The target was a bacterial antibiotic biosynthesis monooxygenase.

Target sequence: MTIDRGILALLEAKPGKGEELAAFLEQGRALAAAEEGTVTWYAFKVSDTTYGIFDTFANEDGRQAHLTGAIPTALGNVAPDLLATDPDIRPVDVIAVK

Starting binder, a nanobody numbered sequentially along its chain: QVQLVESGGGLVQAGGSLRLSCGASGTTGEIWQMGWYRQASGKQRELVASISDSGSTNYADSVKGRFTISRDNAKNTVYLQMNSLKPEDTAVYYCKAFIEEGGPLKAYWGQGTQVTVSS

Folding the sequences together gives this model.
């Protein structure tokens, strides 16, 4: 299985909402584990208000299914309360994996 | 300015059919996905169906076999054929598009169209 593509999403929390966003992201692990086409999934903290998700896929069908999956849907529902700006979602080509 | 305009909603008896349309305008960007979400009164918005620019589809389990999504890339239009409708399908249906305009993907939403399925 070749892991050759992913999505980098950067999430900016509203002031004072960083811990709630982190808790939301922690709950996302179970949703990601249920996604057959998602090979790796990382949720991370950069700063008190900046968080992100990096995930990878072996094919485009898996990436497309993830874009409409439970995590982006749930994120859309909480975004008005938690996010200062729209998510910055960037498809990526994966150059190397170890 | 990107606009998504839905049409085709209405009142229909259980067992009936409707076809929804959504056209995207105001963009020169690449439309990665178009799709349909629905929100019943008092509930959270949920995915119904999506289709990628290459034709890959994804459906909610509750609609598989009854609904079919299709796309006309030349018109930037997505369609949802809804057959064997049930009262549980009653909701506002929203069109969504993921569009890449010189940077990250951005989600755009239509204003919604009401579908009401009576018994």
């Amino acid at each position: 299985m070749t892991i050759d593509r992913g999505i980098l999403a950067l999430l900016e929390a509203k002031p004072g909402k960083g811990e709630e966003l982190a808790a939301f992201l922690e709950q996302g692990r179970a949703l990601a584990a249920a996604e057959e086409g998602t090979v790796t999934w990382y949720a991370f903290k950069v700063s008190d208000t900046t968080y992100g998700i990096f995930d990878t896929f072996a094919n485009e069908d898996g990436r497309q299914a993830h874009l409409t999956g439970a995590i982006p849907t749930a994120l859309g529902n909480v975004a008005p309360d938690l996010l200062a700006t729209d998510p910055d979602i960037r498809p990526v080509d994966v150059i190397a994996v170890k | 300015q990107v606009q998504l305009v839905e049409s085709g909603g209405g009142l229909v008896q259980a067992g009936g059919s409707l076809r929804l349309s959504c056209g995207a305008s105001g963009t020169t960007g690449e439309i990665w996905q178009m799709g349909w979400y629905r929100q019943a009164s008092g509930k959270q918005r949920e995915l119904v169906a999506s289709i990628s620019d290459s034709g890959s589809t994804n459906y909610a389990d509750s609609v598989k076999g009854r609904f079919t999504i299709s796309r006309d890339n030349a018109k930037n239009t997505v369609y949802l054929q809804m057959n064997s409708l049930k009262p549980e399908d009653t909701a506002v249906y929203y069109c969504k598009a993921f569009i890449e305009e010189g940077g990250p993907l951005k989600a755009y939403w239509g204003q919604g169209t009401q579908v009401t399925v009576s018994s």

All structures, and the effects of every mutation, were inferred by computation rather than measured.

In trial 1, with Ser50→Thr, the predicted complex seemed far more loosely bound than the starting design, which was the first reference. Ser50, in the binder's CDR2, had rested against and hydrogen-bonded to Thr68 on a target helix. The variant could not be placed reliably on the target. Threonine retains the hydroxyl, so its extra methyl group may have lacked room.

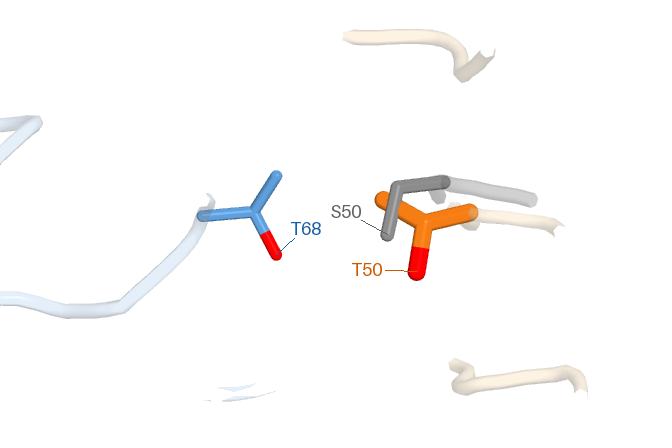
Ser50→Thr beside target Thr68, with the old side chain in gray, the new one in orange and target residues in blue. Dashes in these pictures mark polar contacts in a single prediction; the description keeps to bonds found in a majority of the models.

In trial 2, Ser52→Trp probably left the nanobody binding much less tightly. Ser52, also in CDR2, had lain against target Gln64. No dependable binding geometry emerged, suggesting that an indole ring was too bulky so close to the helix.

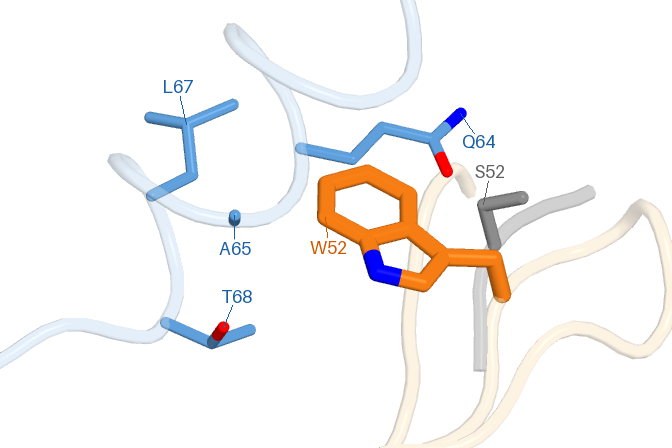
Ser52→Trp with target Gln64, Ala65, Leu67 and Thr68.

Trial 3 checked Pro104→Arg/Leu105→Phe in silico, and it looked like a large downgrade. In CDR3, Pro104 had touched target Arg90, while Leu105 had nestled among target Leu67, Ile89 and Pro91 and formed a backbone hydrogen bond with Ile89. The variant's placement was uncertain, and the two mutations could not be judged separately.

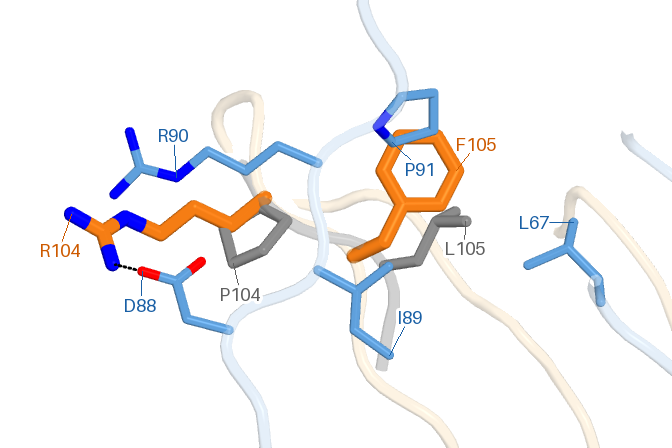
Pro104→Arg/Leu105→Phe with target Leu67 and Asp88 through Pro91.

In trial 4, with Trp32→Val/Asn58→Trp/Pro104→Val, the modelled association seemed far weaker, and no trustworthy arrangement was found. The mutations removed a CDR1 ring that had covered target Arg63 and Pro91, a CDR2 amide that had hydrogen-bonded to target Thr68, and the proline beside target Arg90. Any of these could have mattered.

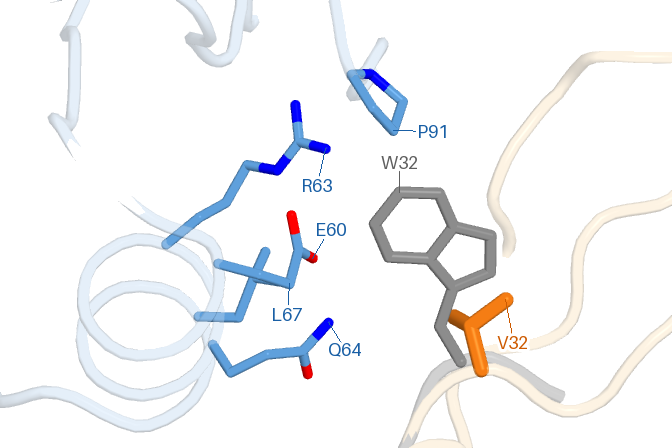
Trp32→Val, laid onto the earlier design's pose, with target Arg63, Gln64, Leu67 and Pro91.

In trial 5, Ser50→Ile/Ser56→Arg was expected to leave the binder holding the target much less tightly. The two CDR2 serines had hydrogen-bonded to target Thr68 and Asp61, respectively. The variant found no well-defined position. Crowding at position 50 would fit trial 1, although the arginine's effect was not isolated.

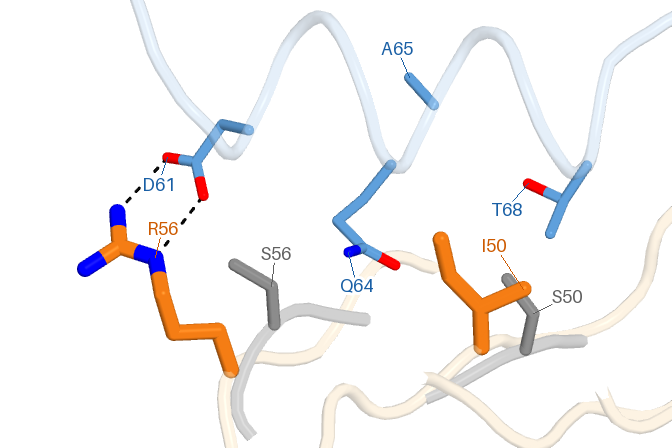
Ser50→Ile/Ser56→Arg with target Asp61, Gln64, Ala65 and Thr68.

Trial 6 tested Ser50→Met/Lys106→Asn, which looked computationally like a major step down, again without a credible complex. Lys106, in CDR3, had made no persistent target contact. Suspicion therefore fell on methionine, another larger residue in place of the serine beside target Thr68.

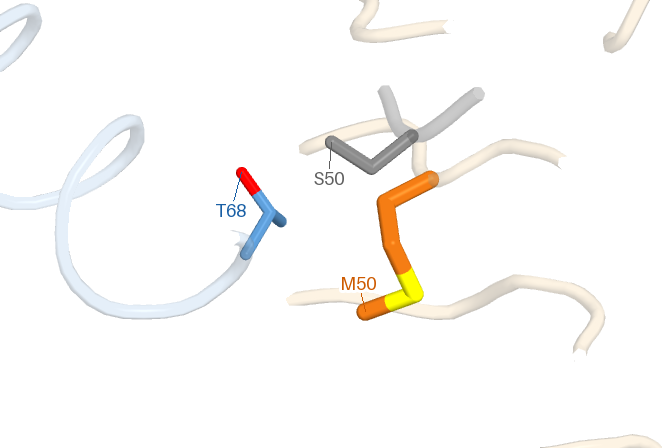
Ser50→Met beside target Thr68.

In trial 7, with Asn58→Leu/Phe98→Lys, the predicted complex seemed much looser and its geometry was unresolved. Leucine could not reproduce the hydrogen bond from Asn58 to target Thr68. In CDR3, lysine put a charge where Phe98 had met the nonpolar target Ile89, plausibly a costly exchange.

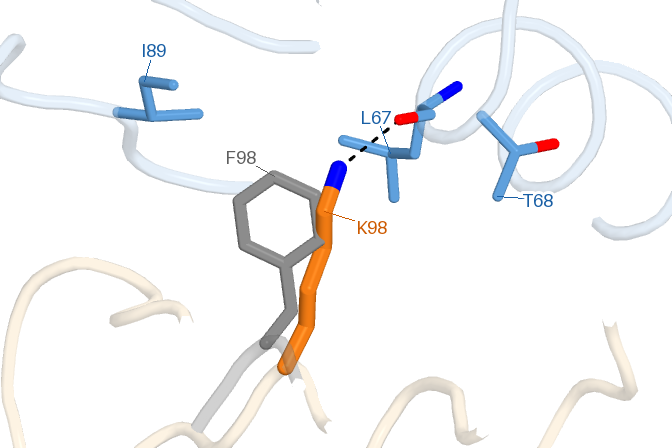
Phe98→Lys with target Leu67, Thr68 and Ile89.

In trial 8, Trp32→Lys/Gln33→Thr/Ser50→Leu probably weakened binding greatly, and the nanobody could not be positioned with confidence. Gln33, in CDR1, had hydrogen-bonded to both the backbone and side chain of target Gln64, which the shorter threonine might not reach. The variant also replaced the ring beside target Arg63 with a like charge and enlarged position 50, so no single cause could be assigned.

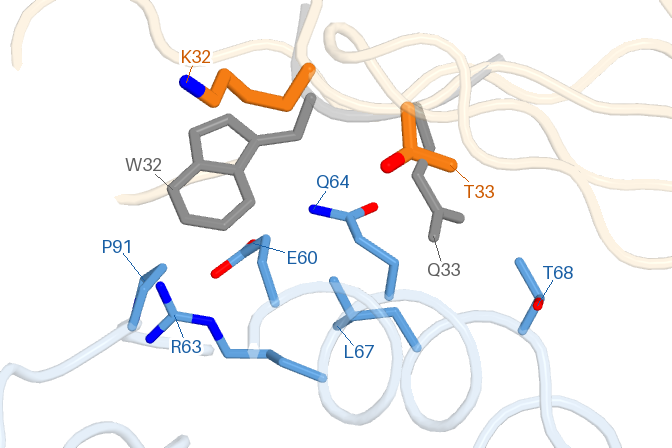
Trp32→Lys/Gln33→Thr, laid onto the earlier design's pose, with target Arg63, Gln64, Leu67 and Pro91.

Trial 9 checked Trp32→Phe/Phe98→Tyr in silico; it looked like a large upgrade and became the reference. Phe32 kept the tryptophan's contact with target Pro91 but exchanged Arg63 for Leu67. Tyr98 lay against Leu67 instead of Ile89 and hydrogen-bonded to the Leu67 backbone, presumably through its added hydroxyl. Both rings thus converged on one hydrophobic residue, which may explain their joint benefit. The binder's framework Gln44 lost contact with target Asn77, and Ser50 no longer touched or bonded to Thr68. The earlier losses at position 50 therefore seemed more likely to reflect size than a required hydrogen bond.

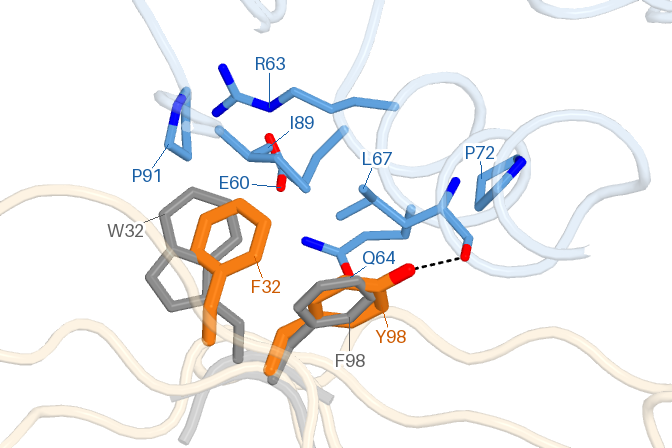
Trp32→Phe/Phe98→Tyr with target Arg63, Leu67, Ile89 and Pro91.

In trial 10, with Gly103→Ser/Leu105→Val, the modelled complex seemed far less tightly bound. Ser103, like the glycine, only grazed target Arg90. Val105 preserved the backbone bond to target Ile89 and the contacts with Ile89 and Pro91, but the binder's Pro104 lost contact with Arg90. A subtle change in CDR3 shape was possible, though the contacts did little to explain so large a loss.

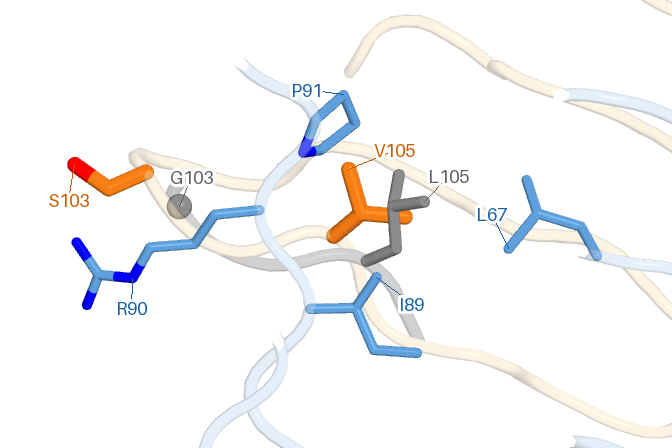
Gly103→Ser/Leu105→Val with target Leu67, Ile89, Arg90 and Pro91.

In trial 11, Pro104→Arg probably left the binder gripping the target more tightly, and it was carried forward. Proline had lain along Asp88, Ile89 and Arg90 of a target strand. Arginine gave up Ile89 but formed a salt bridge with Asp88, which apparently outweighed its proximity to the positive Arg90. Elsewhere, binder Phe32 gained contact with Arg63 and Leu105 with Leu67, while Tyr98 lost its hydrogen bond and Lys106 lost a salt bridge with target Asp86.

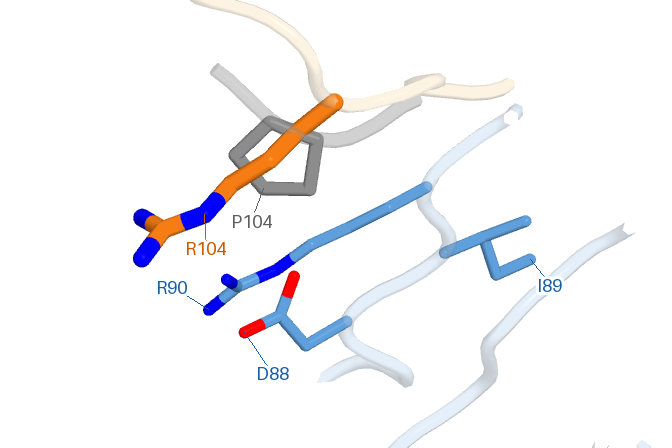
Pro104→Arg with target Asp88, Ile89 and Arg90.

Trial 12 examined Glu30→Asp/Gly102→Arg, which looked like a wash in the prediction and was not retained. Neither the CDR1 nor the CDR3 position engaged the target steadily before or after mutation, so the added positive charge had no evident partner.

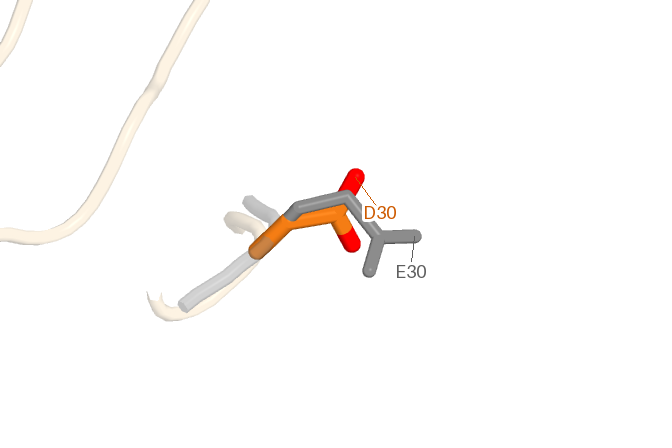
Glu30→Asp, with no target residue close enough to be drawn.

In trial 13, with Phe32→Leu/Ser56→Tyr/Arg104→Trp, the computed complex seemed much weaker and had no reliable orientation. The variant removed the ring contacting target Arg63, Gln64, Leu67 and Pro91, the serine bonded to Asp61, and the charge paired with Asp88. Bulky neutral rings may have been poor partners for the two aspartates, but the changes were not separated.

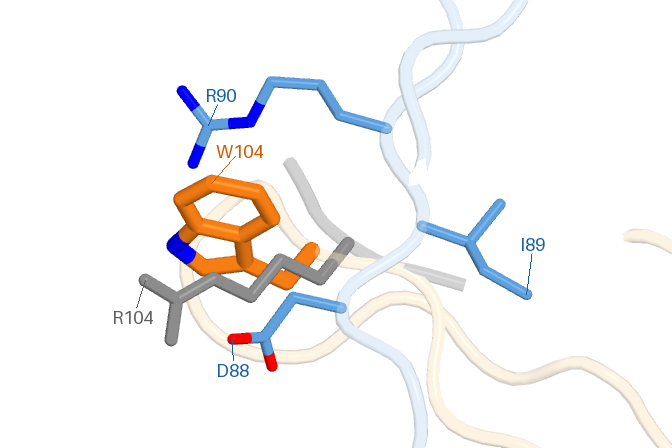
Arg104→Trp with target Asp88, Ile89 and Arg90.

In trial 14, Leu105→Phe was predicted to leave the nanobody binding far less tightly. Phenylalanine kept the backbone bond to target Ile89 and still touched Ile89 and Pro91, but lost Leu67. Tyr98 regained its hydrogen bond without rescuing the design. The site seemed to prefer leucine's shape to a flat ring, which also implicated Phe105 in the trial 3 result.

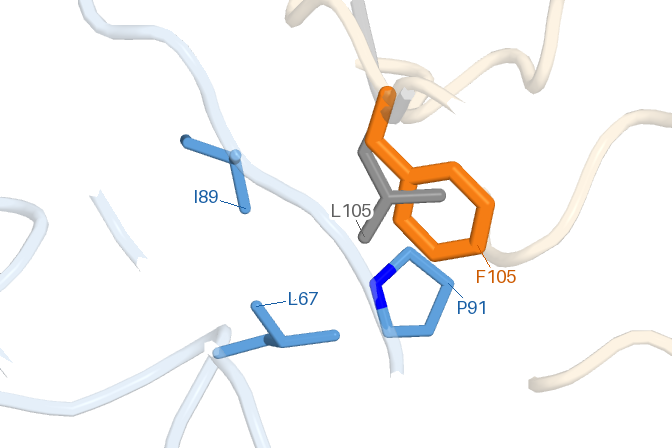
Leu105→Phe with target Leu67, Ile89 and Pro91.

Trial 15 checked Ser54→Asp/Ser56→Arg/Ala107→Val in silico; it looked like an upgrade and became the reference. Arg56 replaced the serine's hydrogen bond to target Asp61 with a salt bridge and also lay against Glu60. In CDR2, Asp54 lost the serine's marginal contact with Glu60, while in CDR3, Val107 newly brushed target Ile89. Binder Asn58 traded its bond to Thr68 for contact with Ala65, Tyr98 bonded to the Leu67 backbone again, and Phe32 left Arg63. Charge pairing on this acidic part of the helix was a plausible, though unisolated, source of the gain. Arg56 had also appeared in trial 5, which pointed further to Ile50 as the problem there.

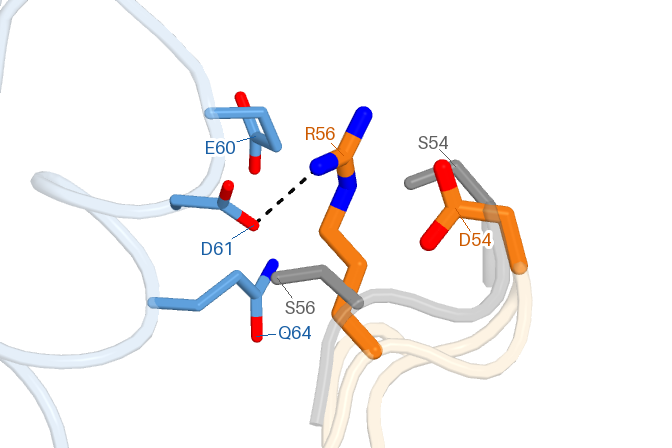
Ser54→Asp/Ser56→Arg with target Glu60, Asp61 and Gln64.

In trial 16, with Phe32→Ile, the predicted complex seemed far looser. Phenylalanine had rested on target Leu67, whereas isoleucine only skimmed Gln64, and binder Asn58 lost Ala65. Hydrophobicity alone appeared insufficient, with the reach of an aromatic ring probably needed. The earlier variants carrying valine, lysine or leucine here were consistent with this reading.

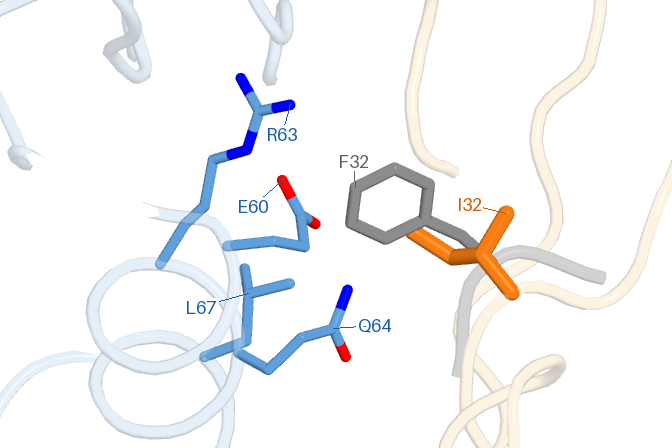
Phe32→Ile with target Glu60, Arg63, Gln64 and Leu67.

In trial 17, Glu30→Asp/Asn58→Arg/Gly102→Arg probably left binding about as tight as before, and the reference stood. Positions 30 and 102 again stayed clear of the target. Arg58 touched target Ala65 as asparagine had and gained no salt bridge, suggesting tolerance for a long polar residue but no benefit.

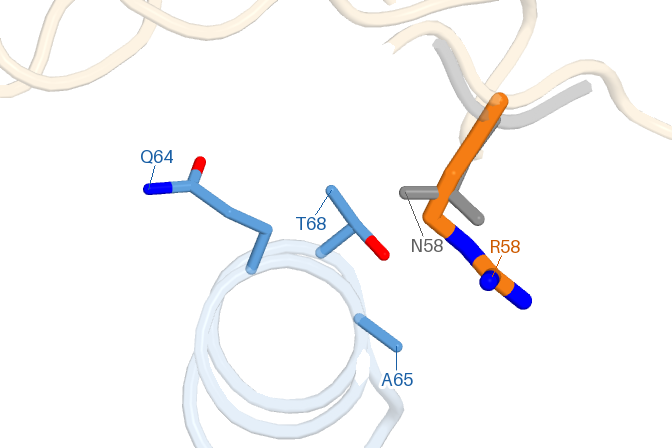
Asn58→Arg with target Gln64, Ala65 and Thr68.

Trial 18 tested the reversions Phe32→Trp/Tyr98→Phe/Val107→Ala, which looked like a large downgrade in the model. Trp32 spread over target Arg63, Leu67 and Pro91. Phe98 touched Leu67 and Ile89 but lacked the hydroxyl to bond to the Leu67 backbone, and Ala107 no longer reached Ile89. Starting contacts returned between binder Gln33 and target Gln64, Gln44 and Asn77, and Asn58 and Thr68, while Asn58 left Ala65. A broader set of contacts thus did not mean a better prediction, and the result supported the pairing introduced in trial 9.

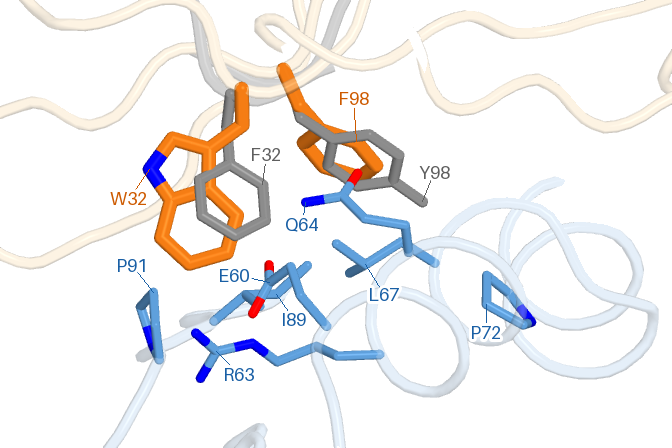
Phe32→Trp/Tyr98→Phe with target Arg63, Leu67, Ile89 and Pro91.

In trial 19, with Arg56→Gly/Asn58→Tyr/Leu105→Ile, the modelled complex seemed much more loosely bound. Gly56 forfeited the salt bridge to target Asp61 and the contact with Glu60, and Tyr58 lost Ala65. Ile105 kept leucine's interactions with target Ile89 and Pro91. New contacts from binder Phe32 to Arg63 and Arg104 to Asp88 did not compensate. Disengagement of CDR2 was the most visible explanation, although the isoleucine may have contributed.

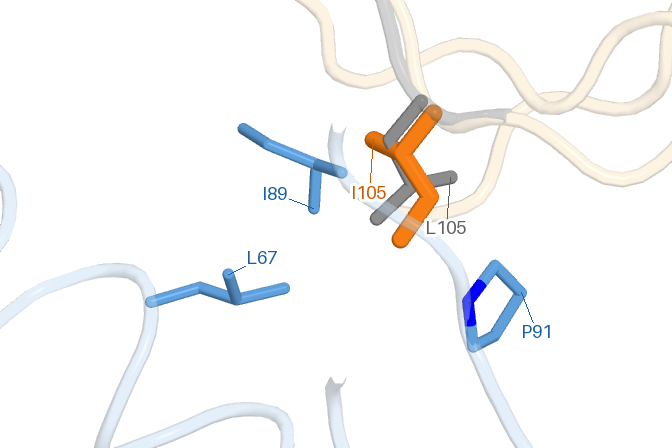
Leu105→Ile with target Leu67, Ile89 and Pro91.

The best design was that of trial 15, carrying Trp32→Phe/Ser54→Asp/Ser56→Arg/Phe98→Tyr/Pro104→Arg/Ala107→Val. Its interface was modelled with confidence, and it was predicted to bind far better than the starting nanobody.

Final sequence: QVQLVESGGGLVQAGGSLRLSCGASGTTGEIFQMGWYRQASGKQRELVASISDDGRTNYADSVKGRFTISRDNAKNTVYLQMNSLKPEDTAVYYCKAYIEEGGRLKVYWGQGTQVTVSS

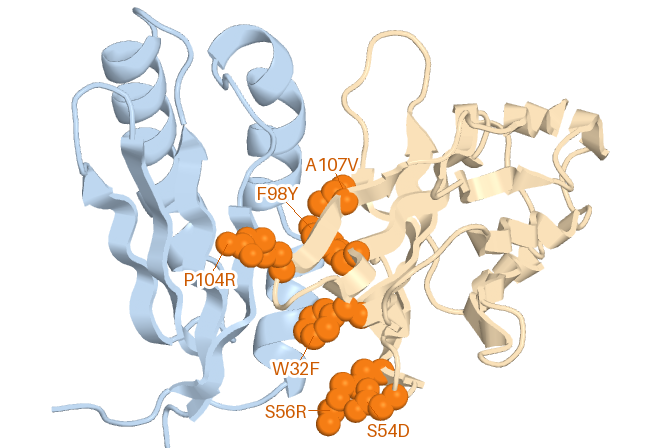
The final complex, with the target in pale blue, the binder in pale orange and side chains that differ from the start as orange spheres.

Overall, the predictions favored a binder that joined a hydrophobic patch at target Leu67, Ile89 and Pro91 to salt bridges on either side. They favored Phe32 together with Tyr98 against Leu67, the tyrosine also bonding to its backbone, and Leu105 against Ile89 and Pro91, with a backbone bond to Ile89. Arginine suited binder position 104, opposite target Asp88, and apparently position 56, opposite Glu60 and Asp61. Along the target helix, the best design kept Gln33 hydrogen-bonded to Gln64, the small Ser52 against Gln64, Asn58 against Ala65 and framework Leu47 against Thr68.

The predictions disfavored enlarging binder Ser50, placing tryptophan at 52, removing the ring at 32 and putting phenylalanine at 105. Variants with valine or isoleucine at 105, lysine at 98, or bulky nonpolar or aromatic residues at 58 also fared poorly, though always alongside other mutations. The changes tried at positions 30 and 102, which had no steady target partner, offered no predicted advantage.